# Side-chain replacements in a minibinder against bacterial DNA polymerase III subunit beta

Target, DNA polymerase III subunit beta: MVNGQITFETESHFLSTRLISGEYPQYQTLFPKDYSHLASFKRDEVVGAIERVAVMSDDRTHLIKLHFEADMVQISANTPDVGRAQEEVSIGLEGETIDVAVNVRYLTDVLQRLGVDEVKLEMTGPLKPLIIKGIGDENYKYLLMPVQAK

Starting binder: GDENTATITIYKDGGAYVMRLVDDDEELRMEAILDADAENAPENLAILFEFFLRYLAERKPKRVNVEIDLN

The predicted pose of the binder on its target:
């Protein structure tokens, strides 16, 4: 498909029926609020750490790893034959520890555009979308797909 | 009326697929970016699109436009 536009014109009730028709065996996974990990952090501190660590990210993948613990996130990158970088930043975490890998360019871009001092990052699993929001701004959500590392 | 229209735009930009949702007050509500060259990019698009559909199921706009340009 090159260029296309699809328009659905319907009553509000009818549209809801057509978009969620049938049963969803994973019904709970389709509704928001079911994050199992919530990270809260100061945007500039995490962006600064990411930018310093990103010097060691692989130019083909732009991969960084995030290891979340109760009171800190460890941000790391590795490029074979070049080197490694790692920083720890103080954060708040609700839920158990979790490891995710992301494209650093996409993560940095959204964090710099949010226009807020503090950020929430909601996670449900290492291969599920990361939902990024500004604290105090619930009207905009950015969704970032993690990368399957290794 | 037509003021109850949500628009989803999906396009390619600089090696990325970008998905955006603008609702009936022309405000950007959801955005997603993923690597277009990743082997699992089609699956990731589907996963992200599902989240956009959840938003639509809650807001129940009268009209939904989907514009796609993956060139």
């Amino acid at each position: 498909m090159v260029n296309g536009q699809i328009t659905f014109e319907t009553e509000s009730h009818f549209l809801s029926t057509r978009l969620i028709s049938g049963e969803y065996p994973q019904y709970q996974t389709l509704f928001p609020k079911d994050y199992s990990h919530l990270a809260s952090f100061k945007r500039d501190e995490v962006v600064g750490a990411i930018e310093r660590v990103a010097v060691m990210s692989d130019d083909r993948t732009h991969l960084i790893k995030l290891h979340f613990e109760a009171d800190m996130v460890q941000i790391s990158a590795n490029t074979p034959d070049v080197g490694r970088a790692q920083e720890e930043v103080s954060i708040g975490l609700e839920g158990e520890t979790i490891d995710v890998a992301v494209n650093v360019r996409y993560l940095t871009d959204v964090l710099q555009r949010l226009g807020v001092d503090e950020v929430k990052l909601e996670m449900t699993g290492p291969l599920k979308p990361l939902i990024i929001k500004g604290i105090g701004d619930e009207n905009y959500k950015y969704l970032l797909m993690p990368v399957q590392a290794k | 009326g037509d003021e109850n229209t949500a628009t989803i735009t999906i396009y390619k930009d600089g090696g990325a697929y970008v998905m955006r949702l603008v609702d009936d007050d022309e405000e950007l509500r959801m955005e997603a970016i993923l690597d277009a060259d990743a082997e699992n990019a089609p699956e990731n698009l589907a996963i992200l699109f599902e989240f956009f559909l959840r938003y639509l199921a809650e807001r129940k706009p009268k009209r939904v436009n989907v514009e796609i340009d993956l060139n």

Every structure and outcome here reflects a model's prediction of the interface, not a laboratory measurement.

## Tyr55 to Glu, Ala57 to Arg and Arg59 to Lys

These replacements in the binder's helix came out ahead of the starting design in the prediction. Tyr55 had lacked a steady partner, whereas Glu55 formed a salt bridge with target Lys141. Position 57 left target Ile20 and brushed Thr29, Leu30 and Phe31 as the binder shifted, while Lys59 made no lasting contact. The charge pair plausibly helped, though it was not tested alone. All three were carried forward in the running best.

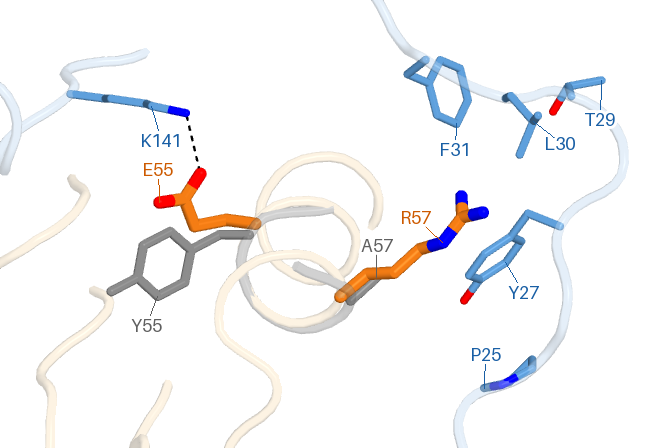
Ala57 to Arg and Tyr55 to Glu near target Phe31 and Lys141, with the old binder laid onto the new pose (old side chains gray, new orange, target blue). Dashes in these pictures mark polar contacts in a single prediction; some don't hold up in repeat predictions, and the text doesn't count them.

## Glu31 to Ile, Pro61 to Leu and Val64 to Leu

This variant was predicted to weaken binding greatly. Glu31, on the binder's third strand, had formed a salt bridge with target Arg113 and a hydrogen bond with Tyr140. Isoleucine preserved the backbone pairing with target Lys141 and Leu143, but its nonpolar side chain could make neither polar contact, the likely cost. Binder positions 61 and 64 remained unengaged.

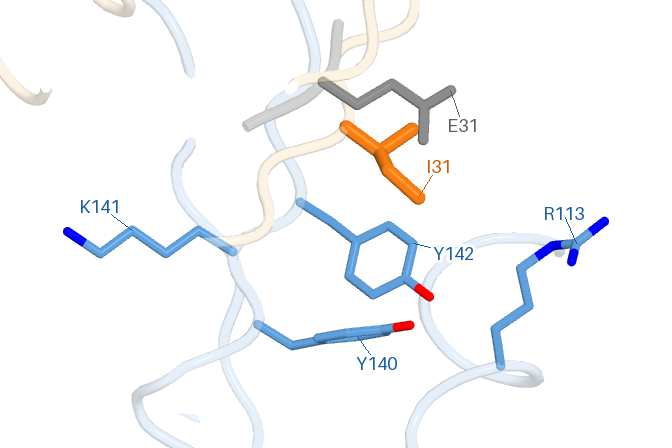
Glu31 to Ile beside target Arg113, Tyr140 and Tyr142.

## Glu31 to Ile, Leu48 to Tyr and Lys62 to Tyr

The prediction put this combination far behind the running best, with no reliable placement on the target. Besides removing the acid, it enlarged binder Leu48, which had nestled against target Pro129, Leu143 and Met145. Either could have hurt; binder Lys62 had held no steady contact.

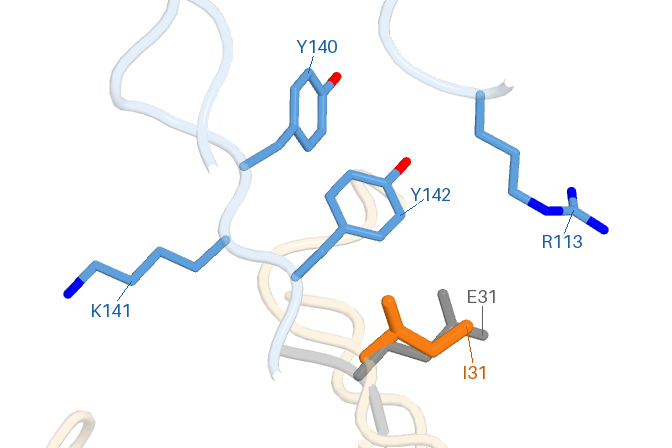
Glu31 to Ile with target Arg113 and Tyr140 to Tyr142.

## Arg29 to His and Ile33 to Pro

This pair on the third strand was predicted to be deleterious. His29 added backbone pairing with target Asn139, but Pro33 kept only target Tyr106, where isoleucine had also touched Tyr142. Binder Leu28 lost target Tyr140 too, so thinner packing may explain the setback.

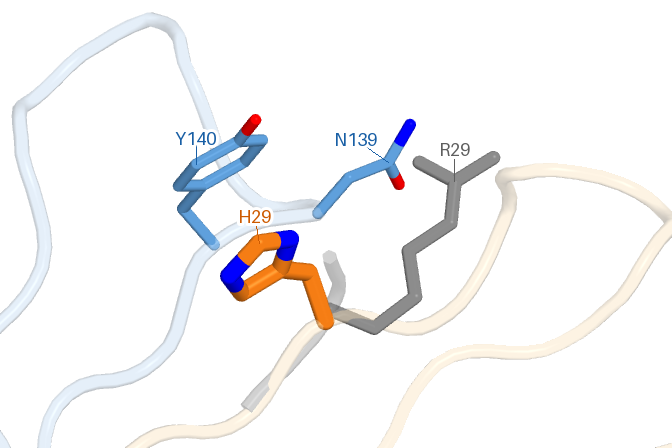
Arg29 to His beside target Asn139 and Tyr140.

## Arg29 to Met and Glu31 to Gln

Together these fell far behind in the prediction. Met29 gave up packing against target Asn139, and Gln31 lost target Arg113 and Tyr140, although both retained their backbone bonds. Glutamine resembles glutamate in size but is uncharged, which suggests that shape alone was insufficient at position 31.

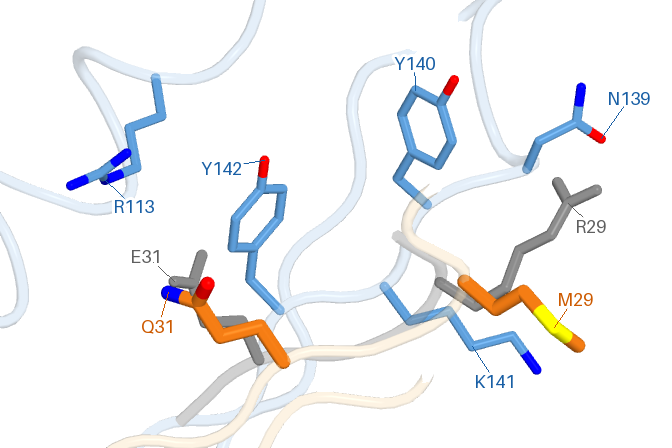
Glu31 to Gln and Arg29 to Met near target Arg113, Asn139 and Tyr140.

## Arg29 to His and Asn44 to Asp

The predicted effect was neutral, and the running best stayed. His29 hydrogen-bonded to the backbone of target Asn139, a residue that arginine had leaned against. In the binder's helix, Asp44 touched target Met145 as asparagine had. New hydrogen bonds from the binder's fourth strand brought no net advantage.

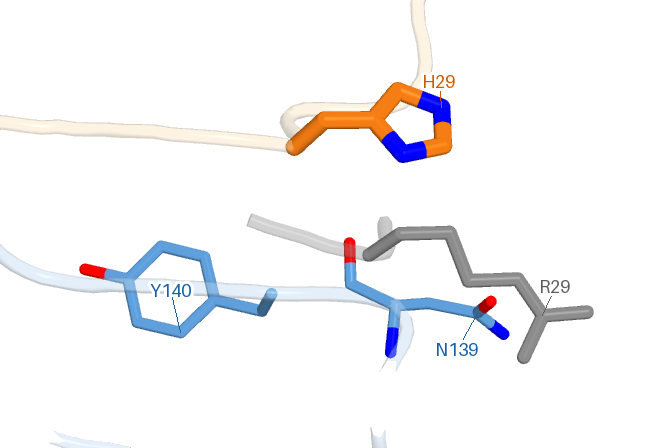
Arg29 to His with target Asn139 and Tyr140.

## Ile33 to Phe, Phe49 to Arg and Leu53 to Phe

These replacements were predicted to be strongly deleterious. Phe33 retained target Tyr106 and Tyr142. At previously unengaged helix positions, Arg49 grazed target Leu15 and Phe53 met target Tyr27, while binder Phe52 lost target Leu143. These contacts do not readily explain so large a drop.

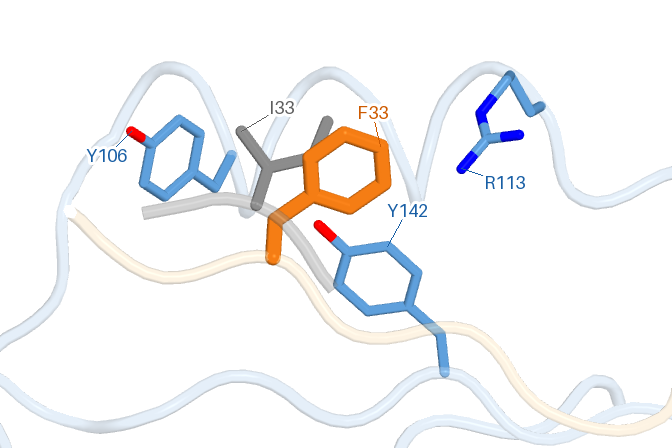
Ile33 to Phe near target Tyr106, Arg113 and Tyr142.

## Ala32 to Phe, Lys60 to Phe and Arg63 to Tyr

This variant came out far behind in the prediction, and its binding position was uncertain. Binder Ala32 had rested against target Leu143, whereas positions 60 and 63 had no steady partners. A phenyl ring may have been too bulky for the space around that strand's methyl group.

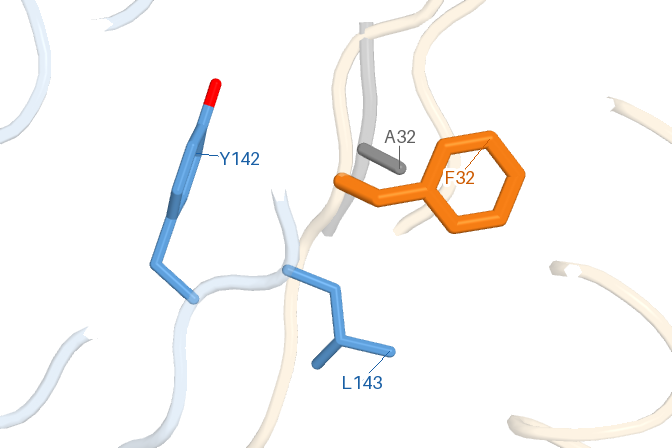
Ala32 to Phe beside target Tyr142 and Leu143.

## Arg29 to His, Ile33 to Pro and Phe51 to Tyr

The combination was predicted to strengthen binding and became the running best. On the helix, Tyr51 preserved phenylalanine's packing against target Pro129, Ile131 and Leu143 and added a hydrogen bond to target Asp34, which also formed a salt bridge with binder Arg54. His29 bonded to the backbone of target Asn139, and Pro33 touched both target Tyr106 and Tyr142.

His29 and Pro33 had fallen behind as a pair on the same background, so Tyr51 made the difference in their company. Its hydroxyl probably supplied a polar contact without sacrificing the ring's fit.

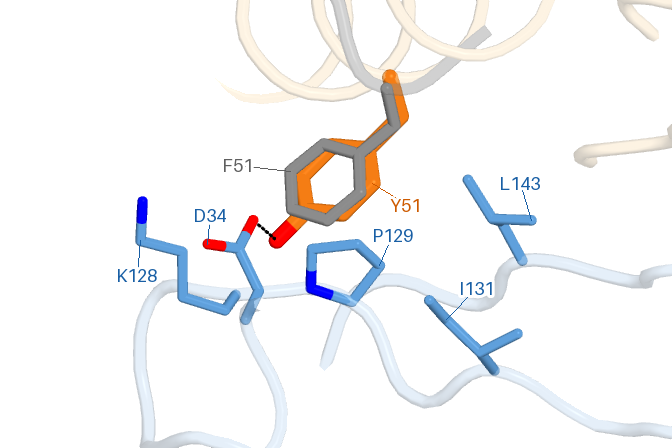
Phe51 to Tyr among target Asp34, Pro129, Ile131 and Leu143.

## Ala16 to Leu and Glu31 to Gln

Predicted binding weakened sharply with this pair. Leu16, on the second strand, lay against target Tyr106, which alanine had only grazed, while binder Pro33 lost that ring. Gln31 still touched target Tyr140 and Tyr142 but lacked the Arg113 salt bridge and Tyr140 hydrogen bond, again implicating the missing carboxylate.

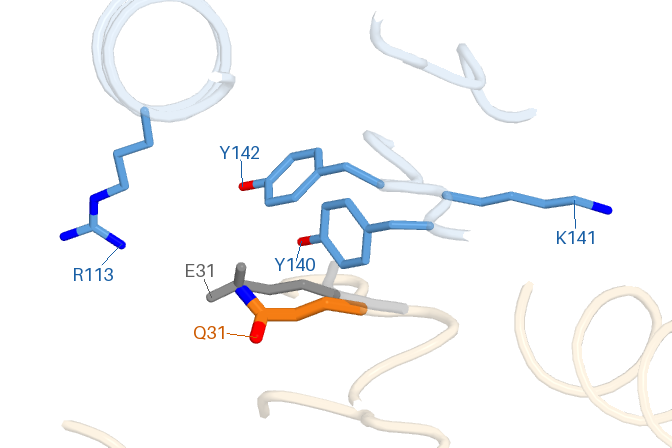
Glu31 to Gln beside target Arg113, Tyr140 and Tyr142.

## Glu43 to Arg and Leu45 to Thr

These helix replacements were predicted to be beneficial, and both joined the running best. Neither position had held a steady contact; afterward Arg43 skimmed target Leu127 and Gln148, while Thr45 remained unengaged. The gain may have been indirect, since the shifted binder brought Ala36 against target Tyr106 and His29 against target Tyr140.

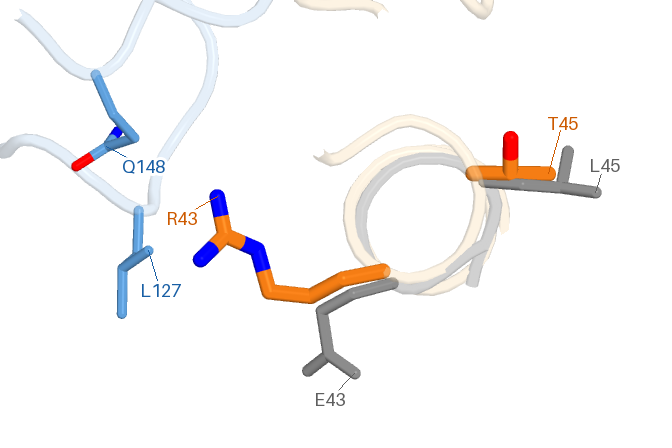
Leu45 to Thr and Glu43 to Arg with target Leu127 and Gln148, the old binder overlaid on the new pose.

## Leu34 to Val and Pro61 to Ala

The two loop replacements came out behind in the prediction. Neither position had a steady target partner before or after. However, binder Glu31 lost target Tyr140 and Pro33 lost target Tyr142, which perhaps outweighed a new hydrogen bond from Arg43 to target Gln148.

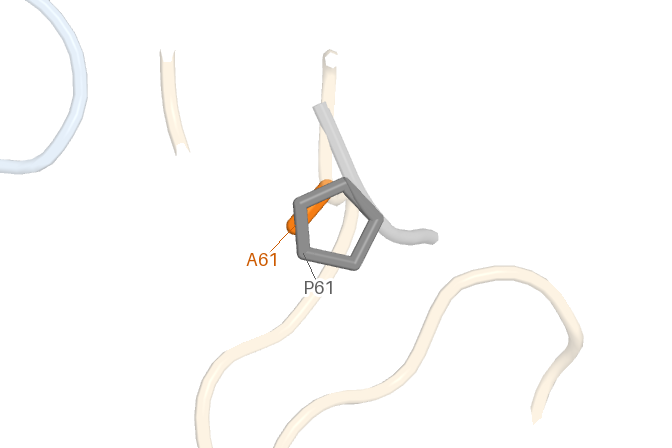
Pro61 to Ala, with the old binder overlaid on the new pose.

## Asn44 to Asp and Asn65 to Thr

This variant was predicted to weaken binding. Asp44 kept target Met145, and Thr65, on the fourth strand, newly reached target Gln5. Elsewhere, binder His29 and Ala36 lost their recently gained packing, though other contacts formed. Asp44 had appeared in a neutral variant, so Thr65 or the changed background may have been responsible.

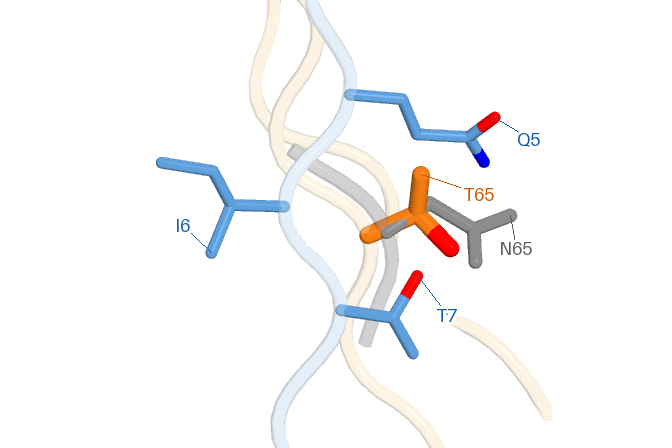
Asn65 to Thr near target Gln5, Ile6 and Thr7, the old binder overlaid on the new pose.

## Glu26 to Ser, Met30 to Asp and Glu31 to Met

The trio was predicted to be highly deleterious, and no dependable pose emerged. Binder Glu26 had only brushed target Asn139, but Met30 had covered target Leu143 and Glu31 had paired with target Arg113. Placing a charge against leucine while removing one beside arginine probably mismatched both sites.

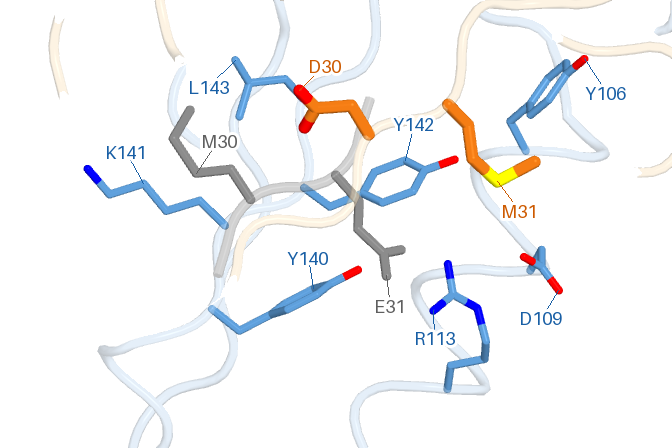
Glu31 to Met and Met30 to Asp near target Arg113 and Leu143, the variant overlaid on the earlier pose.

## Gly15 to Asp and Glu26 to Gly

These loop replacements landed far behind in the prediction. Position 15 still lacked a partner, and position 26 still grazed target Asn139. Elsewhere, packing against target Tyr140, Tyr106 and Val147 diminished. Adding or removing glycine alters backbone freedom, so the effect may have spread through the fold.

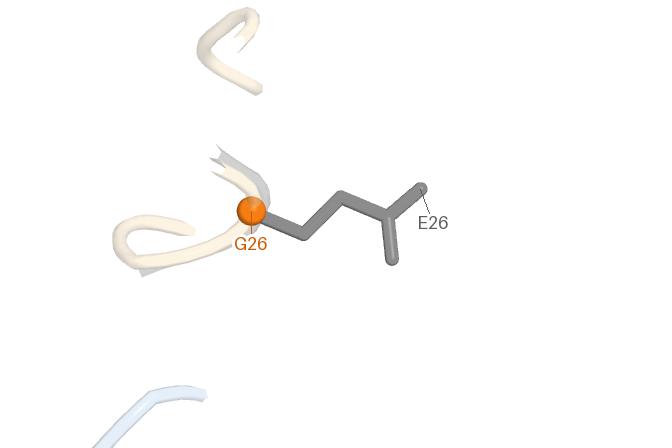
Glu26 to Gly, with the old binder overlaid on the new pose.

## Gly15 to Asp and Phe49 to Leu

This pair came out about level in the prediction and was not kept. Neither position engaged the target steadily before or after, although binder Tyr51 lost target Ile131. The tolerance of Asp15 here points toward Gly26 as the previous variant's problem, without proving it.

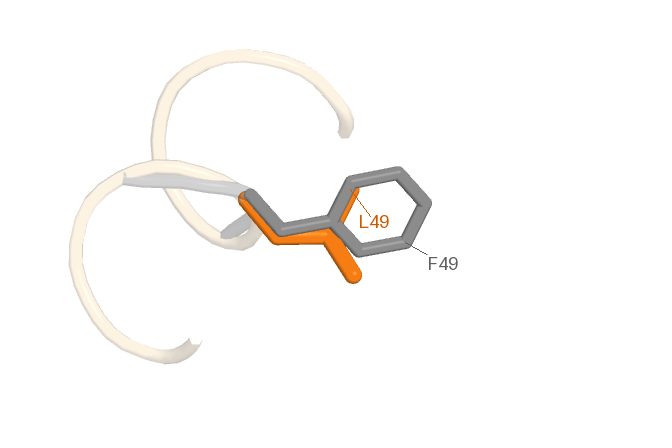
Phe49 to Leu, with the old binder overlaid on the new pose.

## The final design and what the target favors

The overall best came out far ahead of the start in the prediction, with a confidently modelled interface. It carried Arg29 to His, Ile33 to Pro, Glu43 to Arg, Leu45 to Thr, Phe51 to Tyr, Tyr55 to Glu, Ala57 to Arg and Arg59 to Lys.

Final binder: GDENTATITIYKDGGAYVMRLVDDDEELHMEAPLDADAENAPRNTAILFEYFLRELREKKPKRVNVEIDLN

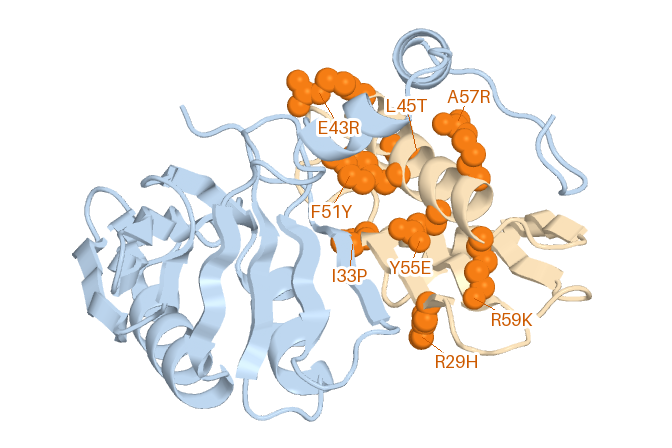
The final complex, with the target pale blue, the binder pale orange and side chains that differ from the start as orange spheres.

The predictions favor a binder strand, residues 29 to 33, paired with the backbone of target Asn139, Lys141 and Leu143. They favor glutamate at 31, facing target Arg113 and Tyr140: every variant replacing it fell far behind, although each carried other replacements. Around it, nonpolar Met30 and small Ala32 suit target Leu143, while Pro33 meets target Tyr106 and Tyr142 but came out ahead only alongside Tyr51.

On the binder's helix, they favor hydrophobic Ile47 and Leu48 against target Met145, tyrosine at 51 over target Pro129, Ile131 and Leu143, and an acid at 55 for target Lys141. Tyr51's bond to target Asp34 was absent from the final model, making its packing the firmer lesson. More tentatively, the predictions disfavor bulky aromatics at binder positions 32 and 48, charge at 30 and glycine at 26.